The target was a (+)-pulegone reductase-like protein from Salvia splendens.

Target sequence: MGEEISNMQVILSNYVKTSVKESDMSLRTSKIQLKIPSGCDGAVLVKNLYLSIDPFILALMKNQELDLPSFMLDSPIYGFGVSKVLDSSHPNFKTGELVWGFTGWEEYSFIKDPD

Starting minibinder sequence: QEFYDLLGLSPPQRKVVRRIIKKLRKILPGKEIVMVVAEIDKDGNLVVNVFYKKKGTRKAEEIEVRHPLSPSELLNN

Predicted complex (target, then binder):
């Protein structure tokens, strides 16, 4: 087990009706280990550097009938971003590499099967 | 899809960023620009970090462009 550290996350507190309000989101400090658990293959642990804000994210915040699942209340928001790999059990990703794709609106993300 | 983070830039400064990106596309054939982050440093330089990748991969690369802003470009806040 690796050492636990603080991890700031953006949490969906309420579903959006028409436009996003500050009260629809909140900040939460959680704990995360900067190490992939033993036996967990095909995963990466990343530090999120830049997160994109795009209209697709708003749709997921509205709890609408979409082909994709809406975000869950009291859970982190996620979207596209650029991240740096801190630990990897995935053959295609190595520590120190930059990656782009879906990740959490949080300082660090554990991403299982990042393809 | 390309994502741009141009917070804190004035319209003329954003125009400079778009011109830089247009030039970069010409010298990065076959690469997909996925994110552009731009800011003004303390010396008045426009610092543009461009993240790009090959199609079909998630591995990203970074190029940084520094562009000195003219006095008129700095004053349009």
């Amino acid at each position: 087990m690796g050492e636990e550290i603080s991890n700031m996350q953006v949490i969906l507190s309420n579903y959006v009706k028409t436009s996003v309000k500050e009260s629809d989101m909140s900040l939460r400090t959680s704990k995360i280990q900067l190490k992939i658990p033993s036996g967990c293959d095909g995963a990466v642990l990343v530090k999120n550097l830049y997160l994109s804000i795009d209209p697709f994210i708003l749709a997921l915040m509205k709890n609408q009938e979409l082909d994709l699942p809406s975000f869950m209340l009291d859970s982190p928001i996620y979207g596209f971003g650029v991240s740096k790999v801190l630990d990897s059990s995935h053959p295609n990703f190595k520590t120190g590499e930059l990656v782009w794709g879906f990740t959490g609106w949080e300082e660090y993300s554990f991403i299982k099967d990042p393809d | 899809q390309e994502f741009y983070d141009l917070l804190g830039l004035s319209p003329p400064q954003r125009k400079v960023v778009r011109r830089i990106i247009k030039k970069l596309r010409k010298i990065l054939p076959g690469k997909e620009i996925v994110m552009v982050v731009a800011e003004i440093d303390k010396d008045g330089n426009l610092v543009v970090n461009v993240f790009y990748k090959k199609k079909g991969t998630r591995k990203a690369e970074e190029i940084e462009v520094r562009h000195p802003l003219s006095p008129s470009e700095l004053l349009n806040n």

All structures and effects on binding described here were computed, so they are plausible estimates rather than measurements.

## Trial 1: D5N+N49P

Binder residues D5, in strand 1, and N49, in strand 3, had no lasting contact with the target. Swapping both was predicted to be beneficial, and the variant became the incumbent, the design on which further swaps were made. Neither N5 nor P49 engaged the target, so the contacts did not explain the gain.

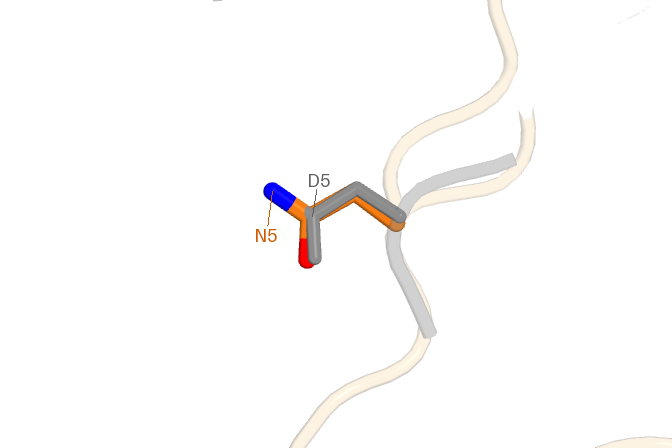
The D5N site, with no target residue near enough to draw; close-ups show the old side chain in gray, the new one in orange and target residues in blue. Here and below, any dashes link polar atoms that lie close in one sampled model; the description keeps to bonds found in a majority of the models.

## Trial 2: M35L+A60V+R66E

M35, in binder strand 2, lay against target Y50, S52, V82 and W100. The binder's loop residue A60 touched target L98 and shared a backbone hydrogen bond with it, while R66, in strand 4, had no partner. Predicted binding was weaker, and the incumbent stayed. L35 reached only target Y50 and V82, V60 added contacts with V99 and W100, and binder K53 lost W100. Rearranged packing around that tryptophan may have been costly, but no single swap could be blamed.

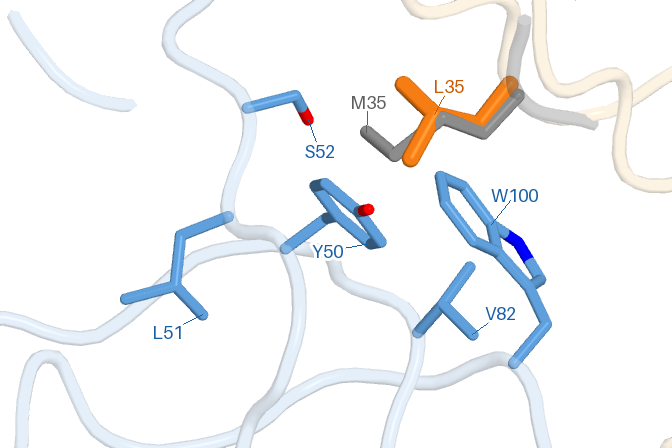
M35L with target Y50, L51, S52, V82 and W100.

## Trial 3: R58P

The binder's loop residue R58 formed a backbone hydrogen bond with target W100 and also touched P114, bonding to its backbone. Proline was predicted to be neutral and was not adopted. P58 gave up target P114, met F93 and preserved the bond to W100, suggesting that the main chain mattered more here than the arginine side chain.

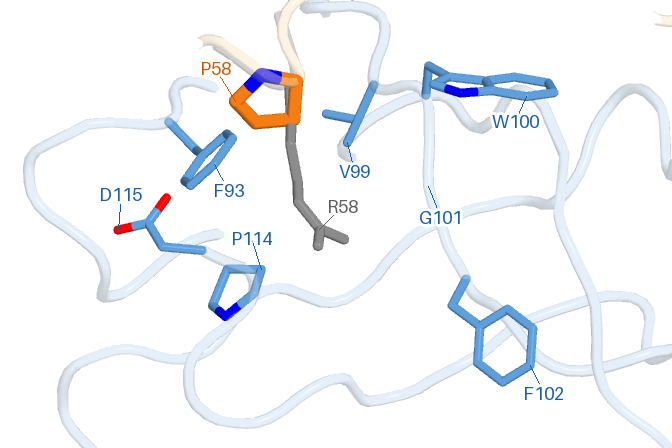
R58P with nearby target residues, including F93, W100 and P114.

## Trial 4: F51V

In binder strand 3, F51 rested on a hydrophobic patch formed by target Y50, V82 and L98. Valine was expected to reduce affinity sharply, leaving the incumbent in place. The variant could not be placed reliably on the target. A short, branched side chain probably could not span the patch that the phenyl ring had covered.

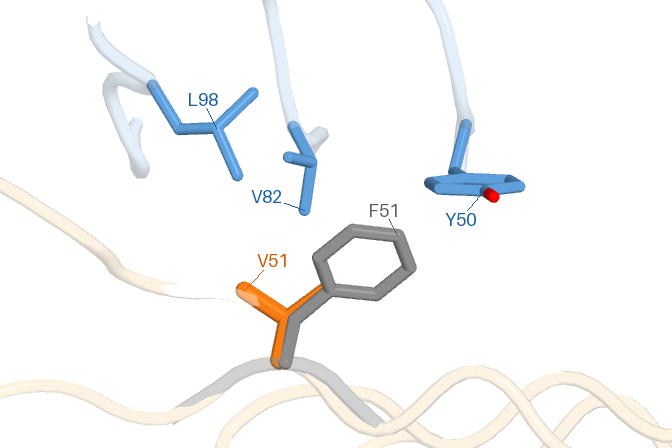
F51V beside target Y50, V82 and L98.

## Trial 5: F3H+K22R+E39W

F3, in binder strand 1, contacted target S52, D54, F80 and W100, whereas K22 in helix 1 and E39 in strand 2 made no regular contact. The variant was predicted to bind more tightly and became the incumbent.

H3 kept the old ring's neighbors and added a hydrogen bond to target D54. W39 grazed target Y50, and R22 remained uninvolved. Binder Y4 gained a backbone hydrogen bond with target I53, while binder N5 now touched I53 and bonded to the backbone of L51. Histidine, a ring with polar nitrogens, may have helped seat strand 1, although its contribution was not isolated.

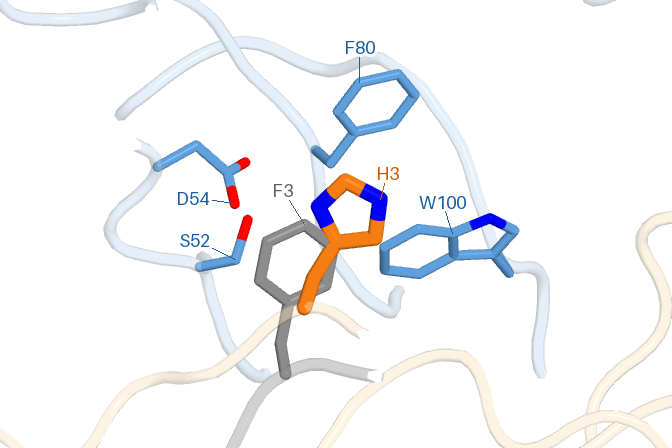
F3H among target S52, D54, F80 and W100.

## Trial 6: Y4Q+V34M+M35Y

Binder Y4 supplied the backbone bond to target I53. In strand 2, V34 touched target W100, and M35 contacted Y50, L51, S52, G81, V82 and W100. Together the swaps were predicted to be strongly deleterious, and they were discarded. M34 still met target W100 and Y35 retained most of methionine's partners, but Q4 lost its bond and only brushed S52. Binder N5 lost target L51 and I53, and binder L7 also left I53. New contacts from binder H3 to target S52 and from binder A60 to target V99 did not compensate. Strand 1 had apparently loosened, through either its own swap or the added bulk in strand 2.

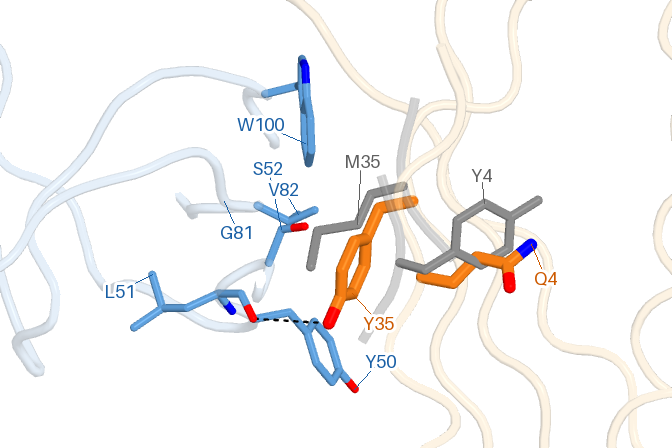
M35Y and Y4Q with target residues including Y50, S52, V82 and W100.

## Trial 7: N5F

Binder N5 hydrogen-bonded to the backbone of target L51 and leaned against I53. With phenylalanine there, predicted binding was weaker, so asparagine stayed. F5 touched target Y50 and L51, but its side chain could not supply the hydrogen bond. Binder Y4 and L7 lost target I53, and H3 lost F80 while gaining a bond to S52. The new hydrophobic contact seemed a poor exchange for the polar attachment of strand 1.

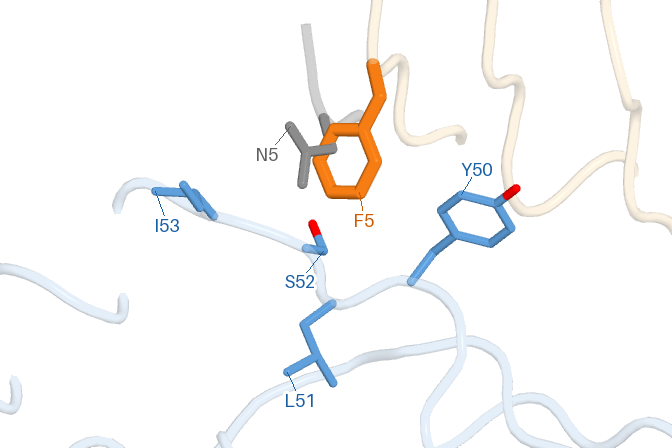
N5F alongside target Y50, L51, S52 and I53.

## Trial 8: M35L

Binder M35, which sat against target Y50, L51, S52, G81, V82 and W100, was now swapped alone. Leucine was expected to enhance affinity and joined the incumbent. L35 retained target Y50, S52, V82 and W100, while binder K59 lost a hydrogen bond to the backbone of target N92. Added contact therefore could not explain the gain; perhaps the less flexible leucine cost less to fix in place. The result also suggested that the loss in trial 2 came from the accompanying swaps or the earlier sequence background.

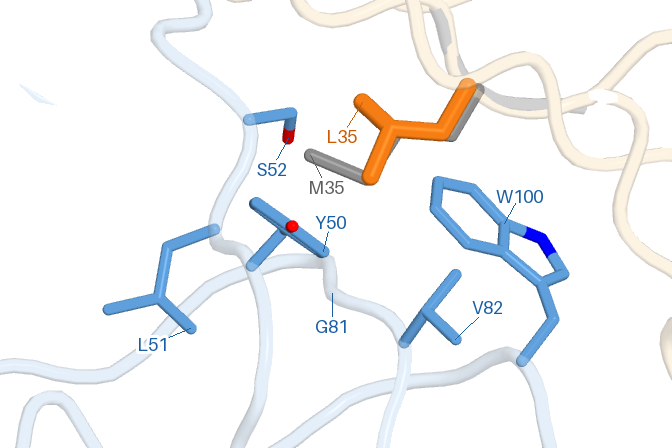
M35L amid target Y50, L51, S52, G81, V82 and W100.

## Trial 9: P11E+K23R

P11 and K23 belonged to binder helix 1, and neither had a stable partner on the target. The pair of swaps was predicted to be neutral and was not carried forward. E11 and R23 were equally uninvolved, consistent with these positions contributing little to the interface.

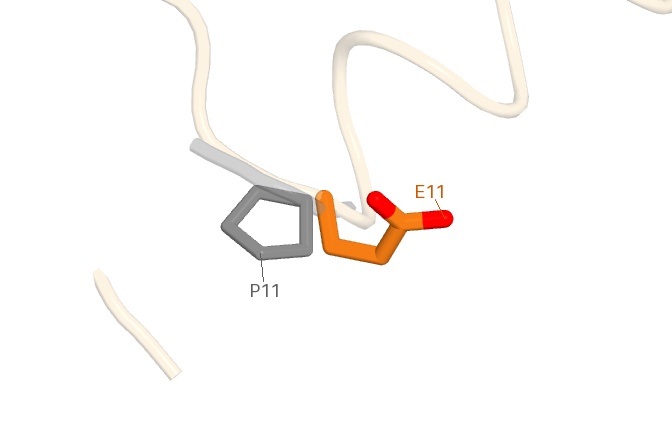
The P11E site, with no target residue within drawing range.

## Trial 10: L35Q

Binder L35 nestled among target Y50, S52, V82 and W100. The glutamine variant was predicted to bind far more weakly, and leucine was retained. Q35 kept target S52 and V82 but lost both aromatic partners. A polar amide was probably ill suited to this largely hydrophobic site, where it would shed water without gaining replacement hydrogen bonds.

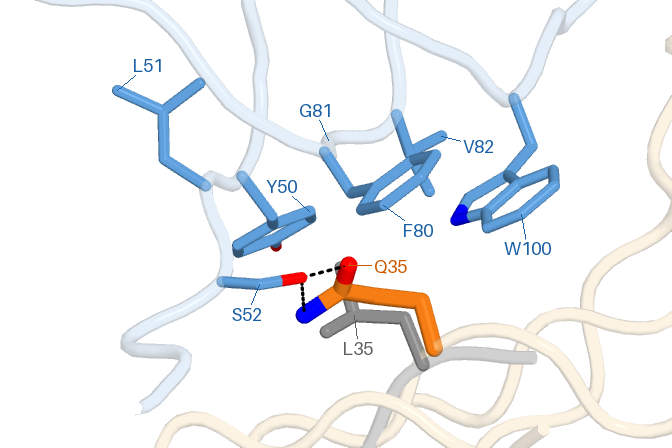
L35Q with surrounding target residues, including Y50, S52, V82 and W100.

## Trial 11: N5R

Arginine replaced binder N5, which touched target I53 and bonded to the L51 backbone. The swap was expected to reduce affinity greatly and was dropped. R5 still bonded to target L51, and binder K59 regained its bond to target N92, but both R5 and binder Y4 lacked the former contacts with I53. A hydrogen bond to L51 was thus apparently insufficient. The compact asparagine may have provided it while also letting the strand lie close.

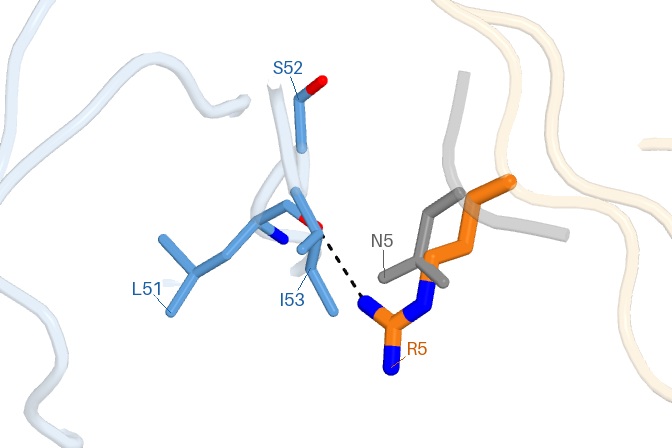
N5R next to target L51, S52 and I53.

## Trial 12: V34Y+P49M+A60S

Binder V34 touched target W100, P49 skimmed target Y50, and A60 held target L98 through packing and a backbone bond. Predicted binding was much weaker after the three swaps, and the incumbent stood. No dependable bound arrangement emerged. Extra bulk at position 34, loss of the proline or added polarity at position 60 could each have contributed.

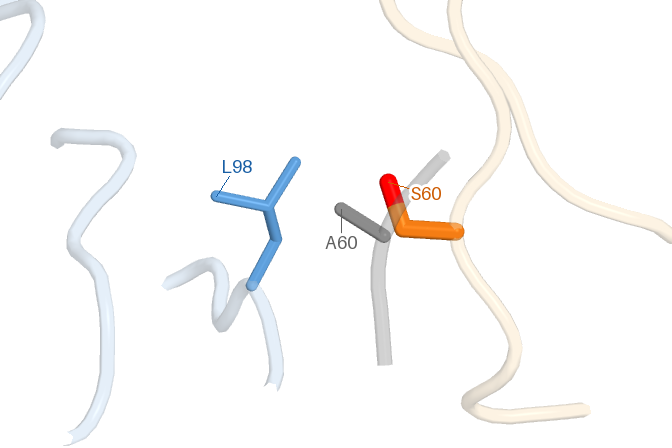
A60S beside target L98.

## Trial 13: F51M

The ring of binder F51 covered target Y50, V82 and L98. Methionine left predicted binding essentially unchanged, so the incumbent kept phenylalanine. M51 contacted target Y50 and V82 but not L98, and binder E62 gained a hydrogen bond to Y50. Set beside the valine result, this suggested that hydrophobic reach mattered more than aromaticity, though the new bond may have offset a loss.

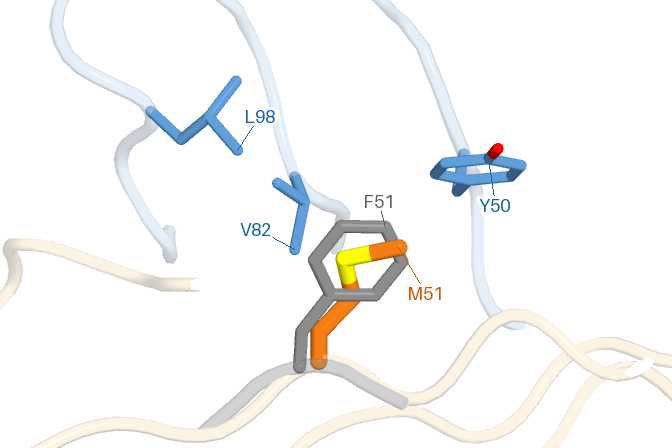
F51M against target Y50, V82 and L98.

## Trial 14: H3D+A60F

Binder H3 contacted target S52, F80 and W100 and hydrogen-bonded to D54, while A60 paired with target L98. This combination was predicted to be highly deleterious and was rejected. Its position on the target was too uncertain to assign contacts. Aspartate may have been repelled by target D54, and phenylalanine may have crowded the backbone pairing, but the two effects could not be separated.

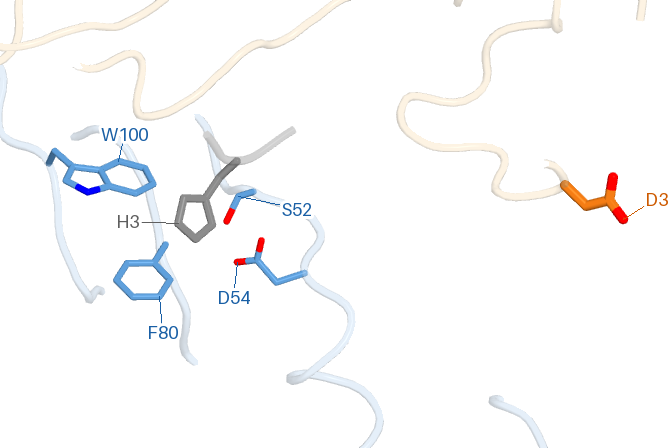
H3D, overlaid on the incumbent's pose, with target S52, D54, F80 and W100.

## Trial 15: L35I+E62F

Binder L35 touched target Y50, S52, V82 and W100, and E62, in strand 4, made only glancing contact with target L98. The variant was predicted to bind much more weakly, and neither swap was kept. I35 lost target Y50, although F62 settled against L98 and binder H3 gained a bond to S52. Isoleucine branches nearer the backbone than leucine and may have fitted less well, but E62F could also have been responsible.

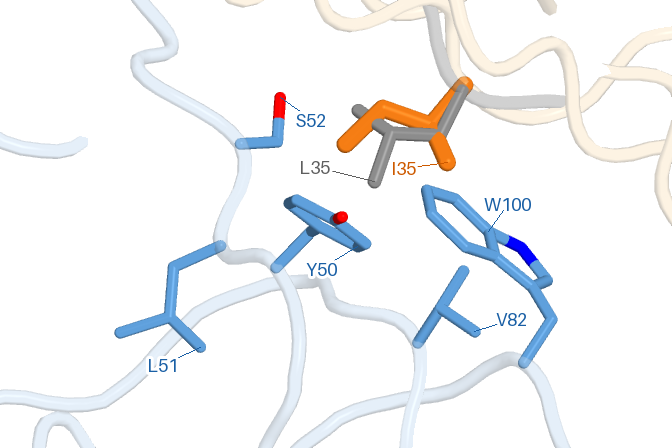
L35I among target Y50, L51, S52, V82 and W100.

## Trial 16: A60K

Binder A60 lay against target L98, with the two backbones hydrogen-bonded. Lysine alone was expected to reduce affinity severely, so alanine remained. The variant had no well-defined placement on the target. Such a close backbone approach probably left little room for a long, charged side chain, a reading consistent with the earlier variants that replaced this alanine.

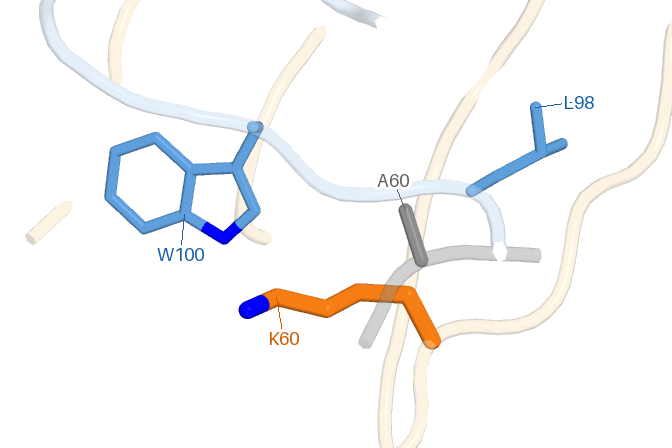
A60K near target L98 and W100.

## Trial 17: F51D+A60L+E62D

All three binder residues bordered target L98: F51 also covered Y50 and V82, A60 supplied the backbone bond, and E62 touched it lightly. Predicted binding was far weaker, and the incumbent was unchanged. No trustworthy complex was obtained. Placing a carboxylate on the hydrophobic patch was one plausible cause and enlarging position 60 another, though neither was isolated here.

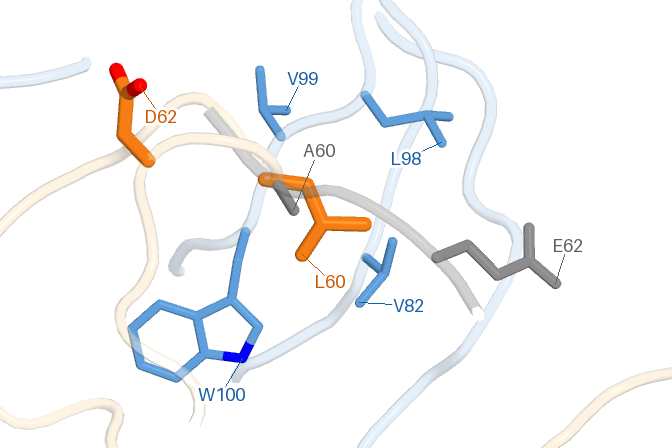
A60L and E62D with target V82, L98, V99 and W100.

## Trial 18: S70T

S70 occupied a binder loop and had no persistent contact with the target. Threonine was predicted to be neutral and was not adopted. T70 found no partner either, so its extra methyl group presumably had nothing to help or hinder at the interface.

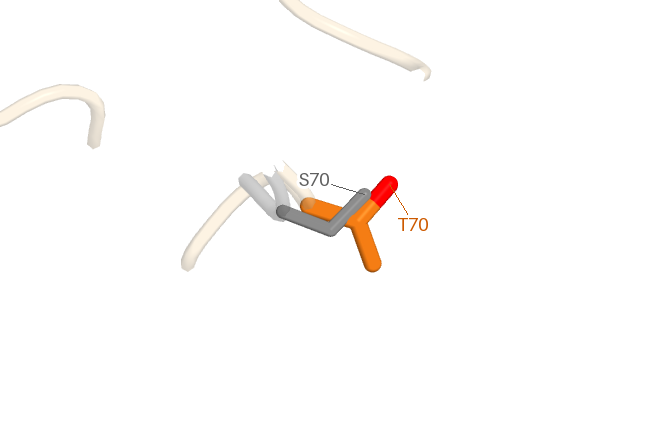
The S70T site, with no target residue close enough to show.

## Trial 19: H3M

Binder H3 combined contacts with target S52, F80 and W100 with packing and a hydrogen bond at D54. Methionine was predicted to be strongly deleterious, and histidine stayed. M3 retained the other partners but lost target D54 entirely. This single swap supported the inference that the site favored a ring able to hydrogen-bond over a flexible hydrophobic chain.

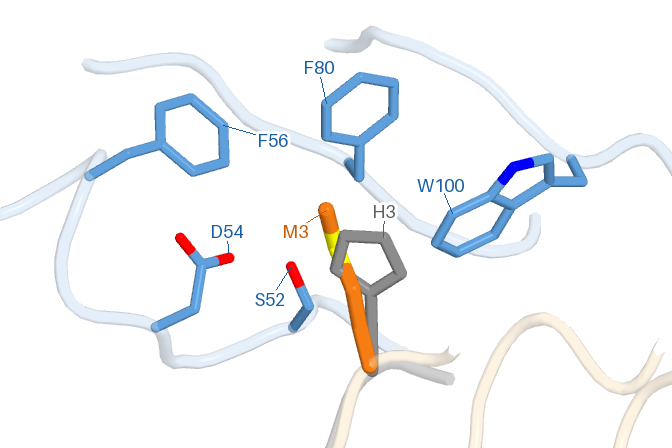
H3M with target S52, D54, F56, F80 and W100.

## What the predictions favored

The best design carried F3H+D5N+K22R+M35L+E39W+N49P, accumulated in trials 1, 5 and 8. It was predicted to bind far more tightly than the starting design, and its interface was modelled with confidence.

Final sequence: QEHYNLLGLSPPQRKVVRRIIRKLRKILPGKEIVLVVAWIDKDGNLVVPVFYKKKGTRKAEEIEVRHPLSPSELLNN

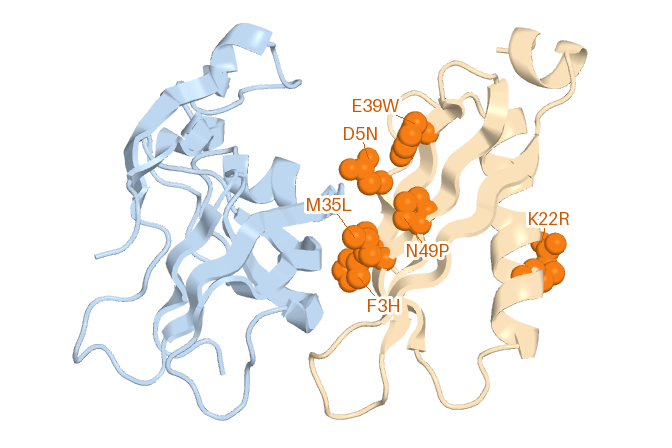
The whole final complex, with the target in pale blue, the binder in pale orange and the side chains that differ from the start as orange spheres.

The predictions favored a hydrophobic center flanked by hydrogen bonds to the target's backbone. At the center, binder position 35 did best with leucine against target Y50, S52, V82 and W100. Position 51 called for a large nonpolar side chain, phenylalanine or methionine, over target Y50 and V82. Binder V37 added contact with target Y50, and binder V34 and K53 with W100.

On one flank, the favored binder strand 1 had histidine at position 3 bonding to target D54, the backbone of position 4 paired with target I53, and a compact asparagine at position 5 bonding to target L51. On the other, the backbones of binder R58 and A60 paired with target W100 and L98, and binder K59 formed a salt bridge with target E97. Position 58 tolerated proline, whereas every variant that enlarged A60 had weaker predicted binding, although only lysine was tested alone.

The swaps to avoid, according to these predictions, were those that put a polar side chain into the hydrophobic center, shortened position 51, removed the hydrogen-bonding ring at position 3, or added bulk at positions 5 and 60, where the binder met the target's backbone.